The starting design is an 83-residue minibinder directed against the protein DSS4 of Saccharomyces cerevisiae.

Target sequence: MSKATCSFEGCHSAVITINDDNIINLPEQVHSEFKLLENRTMRDATPSESNFLVVPDVWDFDNVGVSREIPSSILGDLSDKSDFVFEYGNSSWKIKKCLKYLICADCDKGPIGIICKVQDQTKNEERVLHLLSLRSLQIMGRN

Starting binder sequence: NRIINGIRVFDVYISEDDFKKLSSEEKLEMIEALKESVEDMGLYQKGQSYMFIFIAPDGKQLIVKELTLDPDYYKFRRLPVNN

Structure prediction before any mutation:
């Protein structure tokens, strides 16, 4: 089983065990829009996409810090982001709002992900999902 | 509610069915409420940890979480459950 760990030297805390069924792809711009931490141990993904792990339950993390507030600089300019859409659970979802961000609880490095409100593109239903950026972390235990 | 090895432990009783129905938003609201309770008891200290044990009516531990209080973040660790 693969694990996502903190990428910083001297830390390497396990954040979560990766469930391959919950890996999604989002446009590369999601990473820059939310100012997510870049880890260079991953070789280039496809140029237009960045891999995220959907964590369905915030209690599933082995180690995580959740922000109390989100700075308005992270919330800016979502109006231009009509392509912040992903496939998950046989539905297409659009990111509507970033509610909180995630860090490594041991070294405070991040953001390594976001908690966001998403909307089903075909239904008028909203959910809260936790998206962990695999580009922000080190992947151990390759399959 | 009780103290084990210098760490205050809170028991949260909930049916397994209700536990499975909790949304993450509801879990974050519970964390806010627990933080407020710790503050109201006069027990808050920066960096202090508290243990929360979610327990079904039959005594089964559903999950055990350690919460570390921080002014800017809620920090969580998963701990083993006792069955």
């Amino acid at each position: 089983m693969s694990k996502a760990t903190c990428s910083f030297e001297g830390c390497h805390s396990a954040v979560i065990t990766i469930n391959d069924d919950n890996i999604i792809n989002l446009p590369e711009q999601v990473h820059s829009e939310f100012k997510l931490l870049e880890n260079r141990t991953m070789r280039d993904a496809t140029p237009s996409e960045s891999n995220f792990l959907v964590v369905p339950d915030v209690w599933d993390f082995d180690n995580v810090g959740v922000s109390r507030e989100i700075p308005s600089s992270i919330l800016g300019d979502l109006s231009d982001k009509s392509d912040f859409v992903f496939e998950y659970g046989n539905s297409s979802w659009k990111i509507k709002k970033c509610l909180k961000y995630l860090i490594c609880a041991d070294c405070d490095k991040g953001p390594i992900g976001i908690i966001c409100k998403v909307q089903d593109q075909t239904k008028n239903e909203e959910r809260v999902l936790h998206l962990l950026s695999l580009r922000s972390l080190q992947i151990m235990g390759r399959n | 509610n009780r103290i084990i090895n210098g760490i205050r432990v809170f028991d949260v009783y909930i049916s397994e069915d209700d536990f499975k129905k909790l949304s993450s938003e509801e879990k974050l609201e519970m964390i806010e409420a627990l933080k407020e309770s710790v503050e109201d008891m006069g027990l808050y200290q920066k960096g202090q940890s508290y243990m929360f044990i979610f327990i079904a009516p039959d005594g089964k531990q559903l999950i055990v979480k350690e919460l570390t209080l921080d002014p800017d973040y809620y920090k969580f660790r998963r701990l083993p459950v006792n069955n």

The binder meets the target mainly through its fifth strand and second helix. The strand runs alongside a target strand, with binder Asp72, Tyr74, Phe76 and Arg78 making backbone hydrogen bonds to target Arg68, Val66, Val64 and Asp62, respectively. Beside this pairing, binder Lys27 and Ile31 from the helix join Phe54, Ile63, Lys65 and Phe76 around the target's Trp59. Salt bridges link binder Lys27 to target Asp57, binder Lys75 to target Asp108, and binder Arg78 to target Asp62.

All structures and outcomes in this ranked series of variants come from computing and comparing predicted interfaces, and none is measured.

## Design 1: K27R/Y73H

The pair K27R/Y73H comes out behind the starting design in the prediction. Originally, binder Lys27 lies against target Asp57 and Trp59, while binder Tyr73 rests on target Val66, Ser67 and Ile103. The edited binder cannot be placed reliably on the target, so there are no new contacts to interpret, and neither edit can be blamed alone.

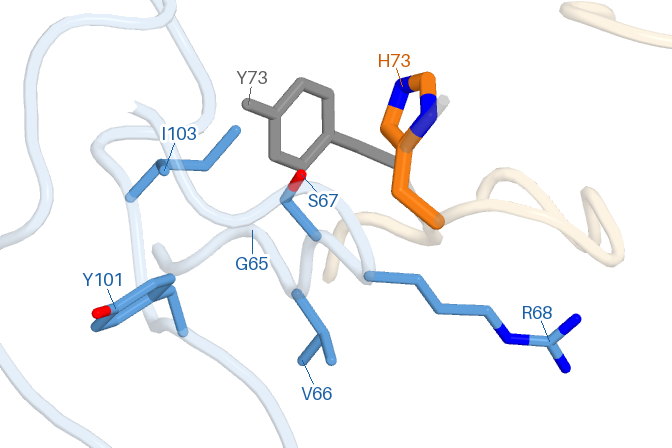
The Y73H edit near target Val66, Ser67 and Ile103, with the old side chain in gray, the new one in orange and target residues in blue. These views use one predicted model apiece and draw its polar contacts as dashes; some don't hold up in repeat predictions, and the text doesn't count them.

## Design 2: Y73H

On its own, Y73H leaves the prediction about level with the start and is not kept. The histidine retains the tyrosine's contacts with target Val66, Ser67 and Ile103 and adds a hydrogen bond to target Tyr101. A smaller, polar ring seems acceptable here, which suggests that the previous loss involves K27R or the combination.

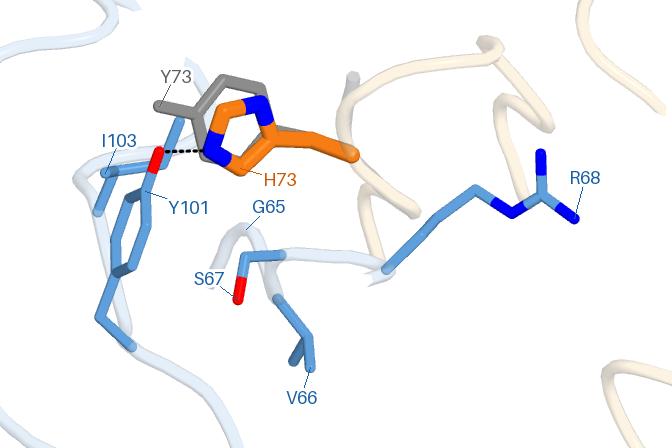
The Y73H edit with target Val66, Ser67, Tyr101 and Ile103.

## Design 3: K27R/K35I

K27R/K35I brings a predicted gain and becomes the best design so far. Both positions lie on the binder's second helix. Arg27 repeats the lysine's salt bridge to target Asp57 and its contact with target Trp59. Binder Lys35 had held a positive charge close to target Arg68, whereas the neutral isoleucine only grazes that residue. Relief of this repulsion is a plausible cause, although K35I is not tested alone.

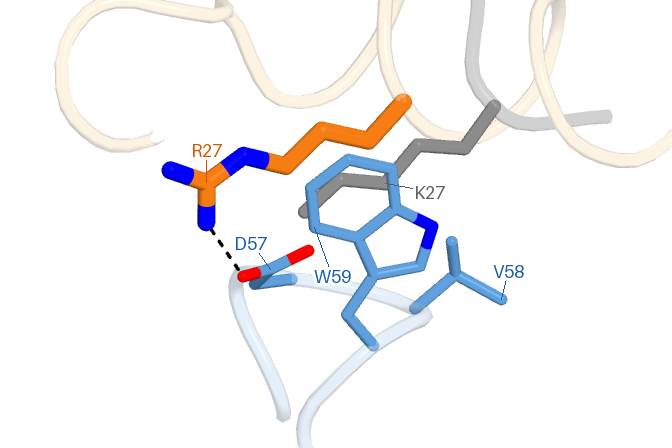
The K27R edit beside target Asp57, Val58 and Trp59.

## Design 4: S24W

Adding S24W makes no appreciable predicted difference, and the serine stays. In the best design so far, binder Ser24 on the second helix hydrogen-bonds to the backbone of target Val128. Tryptophan instead lies against target Val58, Trp59 and Val66, while binder Glu25 and Leu28 lose their packing against target Val128 and Ile115. The new contacts may simply offset those displaced.

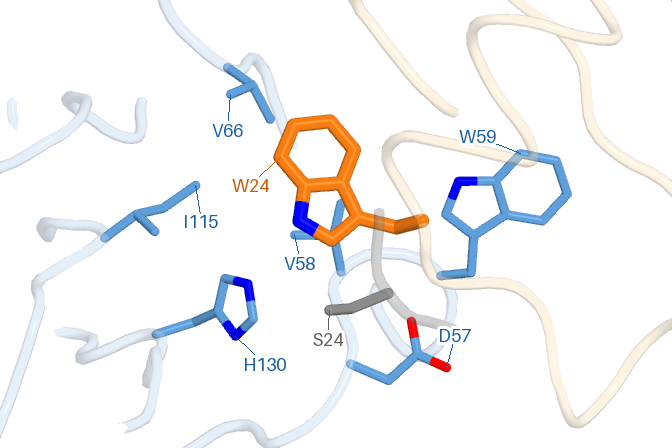
The S24W edit near target Val58, Trp59 and Val66, with the old binder superimposed on the new pose.

## Design 5: M30W

With M30W, the prediction is essentially unchanged, so the edit is set aside. Methionine and tryptophan at this helix position both touch target Trp59. The larger ring finds no additional partner, and methionine appears to supply enough nonpolar surface already.

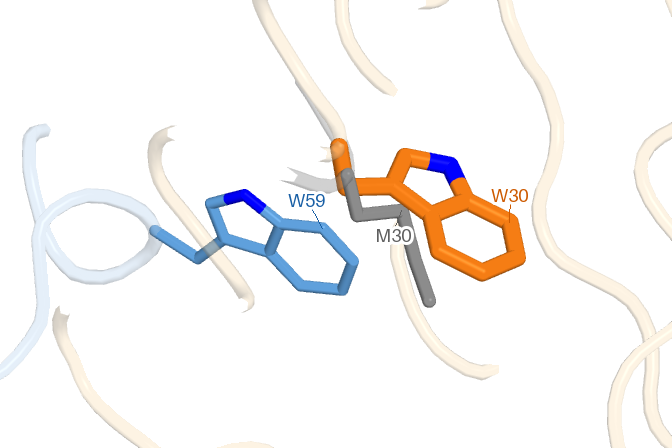
The M30W edit next to target Trp59.

## Design 6: E32Y/P71Q

E32Y/P71Q gives a predicted loss and is dropped. Binder Glu32 on the helix forms a salt bridge with target Lys100, but tyrosine makes only glancing contact with that lysine and with target Val66 and Ile115. At binder loop position 71, proline and glutamine alike scarcely reach target Arg68. The missing charge pair is the likelier explanation, though removing a proline could also loosen the loop.

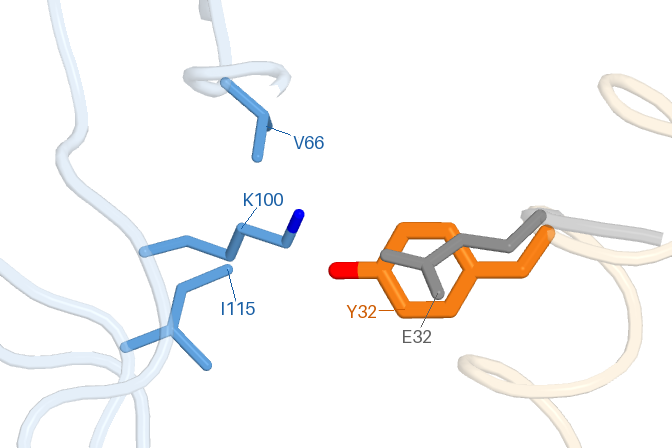
The E32Y edit with target Val66, Lys100 and Ile115.

## Design 7: I31T

The single edit I31T comes out ahead in the prediction and is carried forward with K27R/K35I. Binder Ile31 presses against target Val58 and Trp59 from the helix. The smaller threonine replaces this packing with a hydrogen bond to Trp59, and binder Ser24 gains one to the backbone of target Val58. Either the hydroxyl or the reduced bulk could help the helix settle against the target.

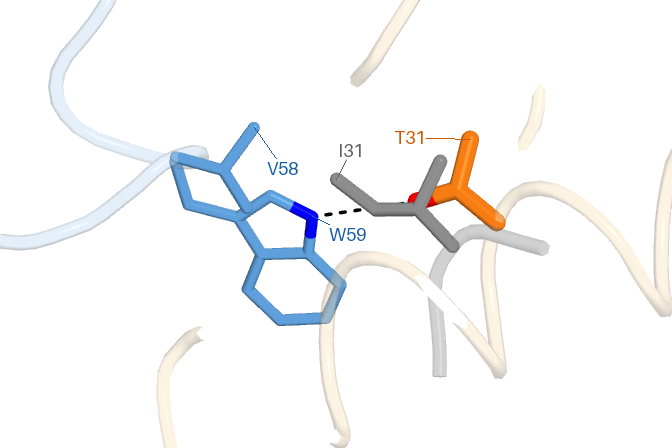
The I31T edit beside target Val58 and Trp59.

## Design 8: F76H

F76H produces a large predicted loss and is discarded. From the pairing strand, binder Phe76 reaches a nonpolar patch formed by target Val58, Phe61, Val64 and Val66. Histidine keeps the backbone pairing and adds a hydrogen bond to the target's Val58 backbone, but its packing shrinks to Phe61 and Val64. Burying a polar ring among these side chains probably costs more than the new bond returns.

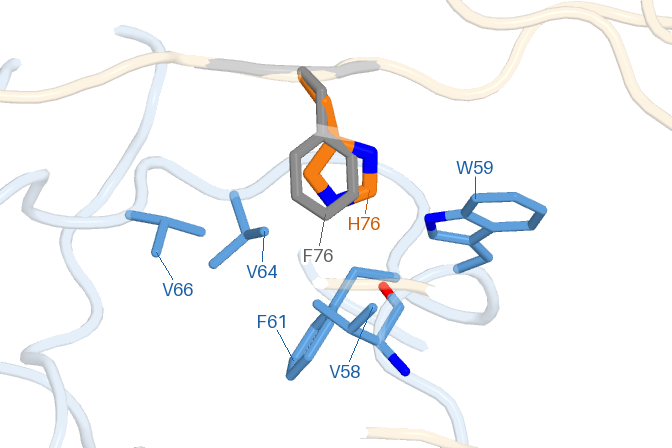
The F76H edit among target Val58, Trp59, Phe61, Val64 and Val66.

## Design 9: E25W/K75M

Together, E25W/K75M fall behind the best design so far in the prediction, and neither is retained. On the binder helix, Trp25 preserves the glutamate's contact with target Val128 and also reaches target Leu99. On the strand, Met75 lies against target Ile103 and Ala105 but gives up the lysine's salt bridge to target Asp108 and hydrogen bond to the Ala105 backbone. Losing these polar links may explain the result, although the tryptophan could contribute.

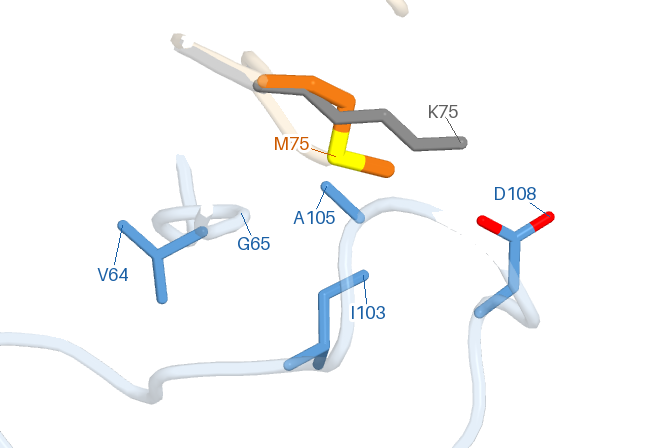
The K75M edit near target Ile103, Ala105 and Asp108.

## Design 10: K65L/F76L

K65L/F76L yields a predicted gain, and both edits join the best design so far. On the binder's fourth strand, Leu65 contacts target Trp59 as the lysine did, without bringing a charge beside the ring. Binder Leu76 keeps the backbone bond to target Val64 and still touches target Val58, though it covers less of the patch than phenylalanine. A more nonpolar setting for Trp59 or an easier fit at binder position 76 could be responsible, and the two cannot be separated here.

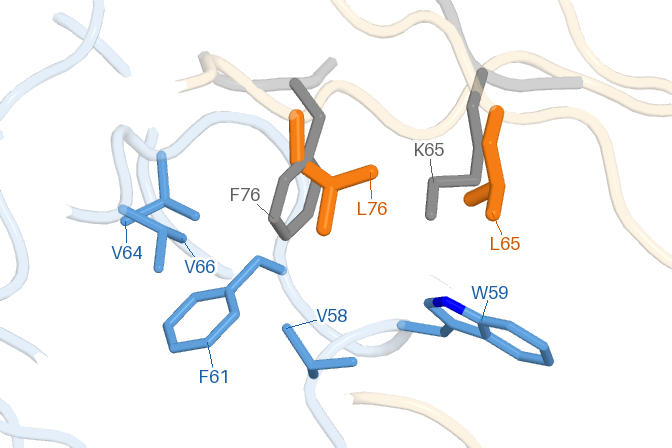
The K65L/F76L edits with target Val58, Trp59, Phe61 and Val64.

## Design 11: I63L

The prediction for I63L is about even with the best design so far, which keeps its isoleucine. Both isomers reach target Trp59 from the fourth strand. Their size and nonpolar character are alike, and the position of the branch seems to matter little.

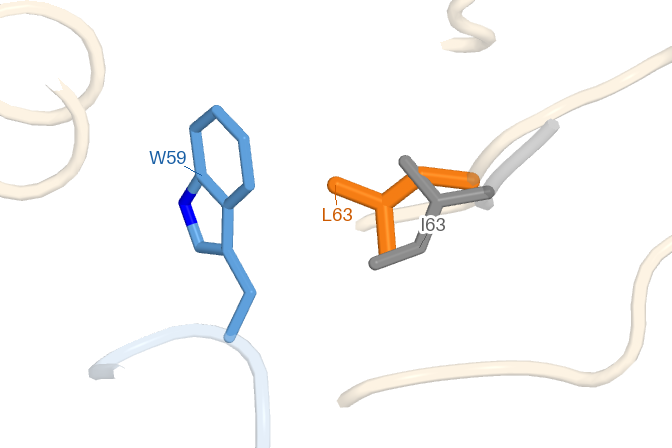
The I63L edit beside target Trp59.

## Design 12: L65H/R78W

L65H/R78W comes out far behind in the prediction and goes no further. Binder His65 still touches target Trp59, but is more polar than leucine. At the end of the pairing strand, Trp78 keeps the backbone bond to target Asp62 and spreads over target Val58, Trp59 and Phe61. It forfeits the arginine's salt bridge to Asp62 and hydrogen bond to the target's Asp60 backbone. Extra packing may be a poor substitute for a positive charge at this acidic edge, though the histidine may share the blame.

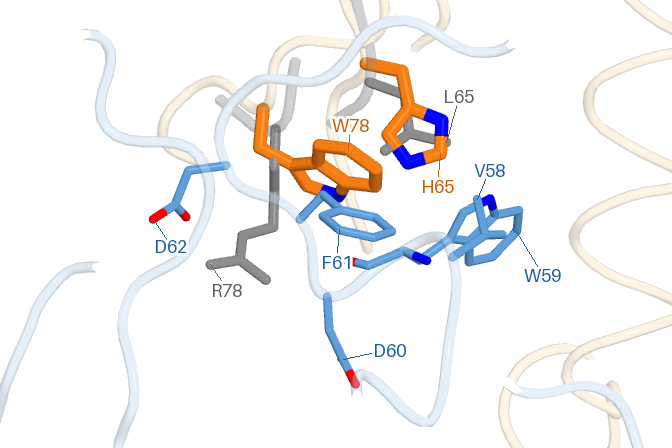
The L65H/R78W edits near target Trp59, Asp60, Phe61 and Asp62.

## Design 13: L76Y

For L76Y the result is a predicted loss, so leucine remains. Tyrosine exchanges the leucine's contact with target Val58 for packing against target Trp59, Phe61 and Val64, and hydrogen-bonds to the Trp59 backbone. Nearby, binder Arg78 loses its bond to the backbone of target Asp60. As with histidine, a ring bearing a polar group seems poorly suited to this site even when it finds a hydrogen-bond partner.

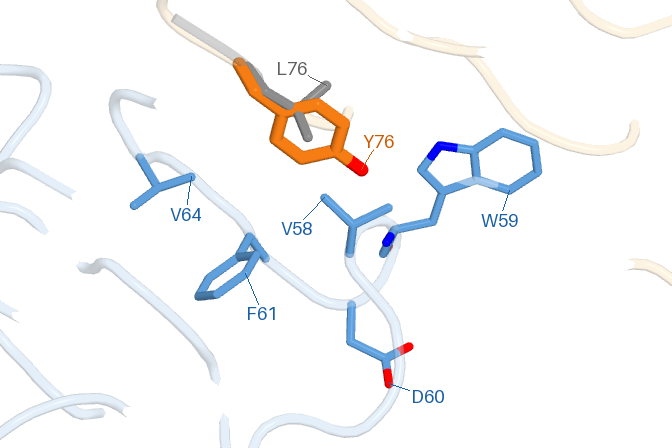
The L76Y edit among target Val58, Trp59, Asp60, Phe61 and Val64.

## Design 14: T31M/D72Y

T31M/D72Y leaves the predicted standing much as it was and is not adopted. Binder Met31 packs against target Trp59 in place of the threonine's hydrogen bond, suggesting that this bond is dispensable. Binder loop residue 72 binds target Arg68 through the backbone both before and after the edit, which may be why such a different side chain is tolerated. Opposing effects of the two edits remain possible.

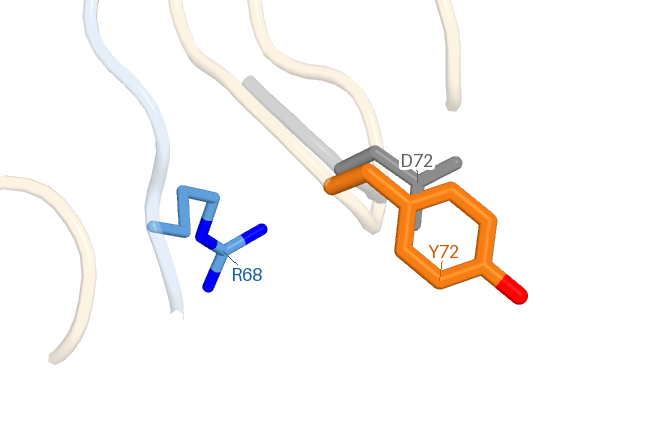
The D72Y edit next to target Arg68.

## Design 15: R27K

R27K, which restores the starting residue, gives a slight predicted gain and is carried forward. Lysine and arginine both pack against target Asp57 and Trp59 and form the salt bridge to Asp57. Binder Ser24 gains a contact with that aspartate, but the contacts offer no clear reason for the preference. The result does support the inference that K35I drove the gain in design 3, although the surrounding sequence has since changed.

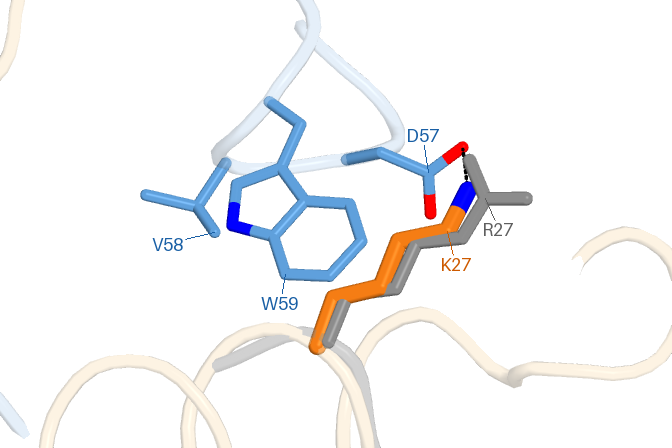
The R27K edit with target Asp57, Val58 and Trp59.

## Design 16: Y74F

Y74F ties approximately with the best design so far in the prediction, and tyrosine is retained. Phenylalanine maintains this strand position's backbone bond and packing with target Val66, while the contact with target Arg68 lapses. The hydroxyl therefore appears to add little.

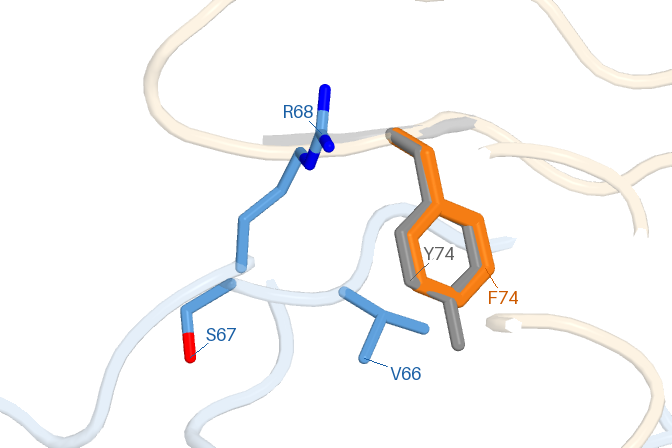
The Y74F edit alongside target Val66, Ser67 and Arg68.

## Design 17: T31V/R77K

T31V/R77K shows neither a clear predicted gain nor a loss, and is not kept. Binder Val31, similar in shape to threonine, touches target Trp59 without a hydrogen bond. On the strand, Arg77 rests against target Asn63, whereas lysine only brushes target Asp62 and Asn63. Unless the edits cancel, neither original interaction is essential. Since both valine and methionine seem tolerated at binder position 31, neither hydrogen bonding nor size alone explains threonine's advantage over isoleucine.

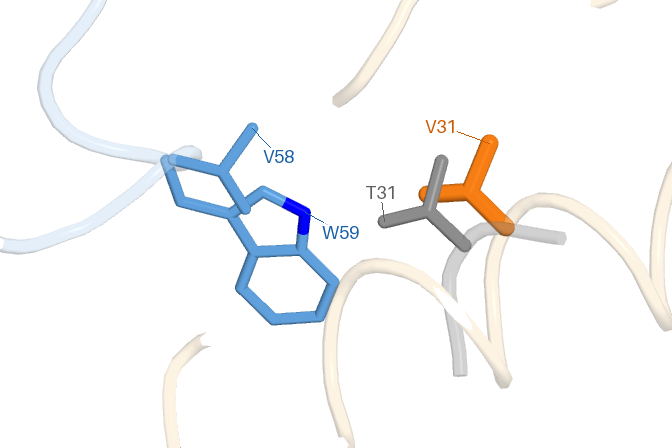
The T31V edit beside target Val58 and Trp59.

## The final design and what the target favors

The best design overall is design 15, which differs from the start by I31T/K35I/K65L/F76L. It comes out far ahead of the starting design in the prediction, and its interface is modelled with confidence.

Final binder sequence: NRIINGIRVFDVYISEDDFKKLSSEEKLEMTEALIESVEDMGLYQKGQSYMFIFIAPDGKQLIVLELTLDPDYYKLRRLPVNN

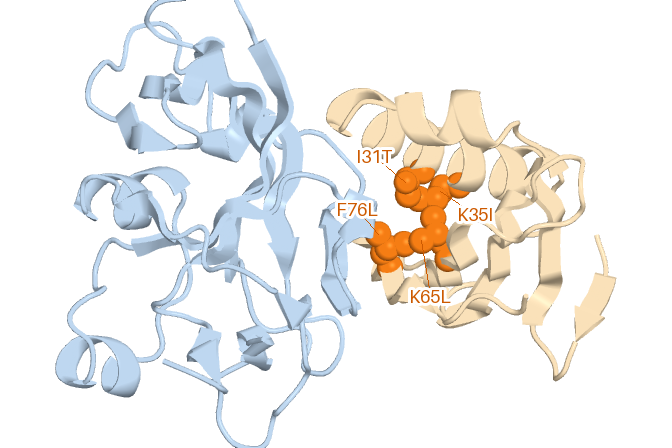
The whole final complex, with the target in pale blue, the binder in pale orange and side chains that differ from the start as orange spheres.

The predictions favor a binder that pairs a strand with the target from Asp62 to Arg68 and surrounds target Trp59 with largely nonpolar side chains. Binder Phe19, Leu22, Met30, Phe54, Ile63 and Leu65 provide that enclosure, with threonine preferred to isoleucine at position 31. Binder position 76 does best with a wholly nonpolar side chain, leucine in the final design, while histidine and tyrosine fall behind despite their added hydrogen bonds.

Around this core, the predictions favor complementary charges. Binder Lys27, Lys75 and Arg78 face target Asp57, Asp108 and Asp62, binder Glu32 faces target Lys100, and a neutral residue at binder position 35 avoids a like charge near target Arg68. Designs that trade the salt bridges at binder positions 32, 75 or 78 for nonpolar or aromatic side chains all lose ground, although each carries a second edit. Binder positions 63, 72, 73, 74 and 77 appear to tolerate the replacements tried, and enlarging position 24 or 30 to tryptophan brings no predicted benefit.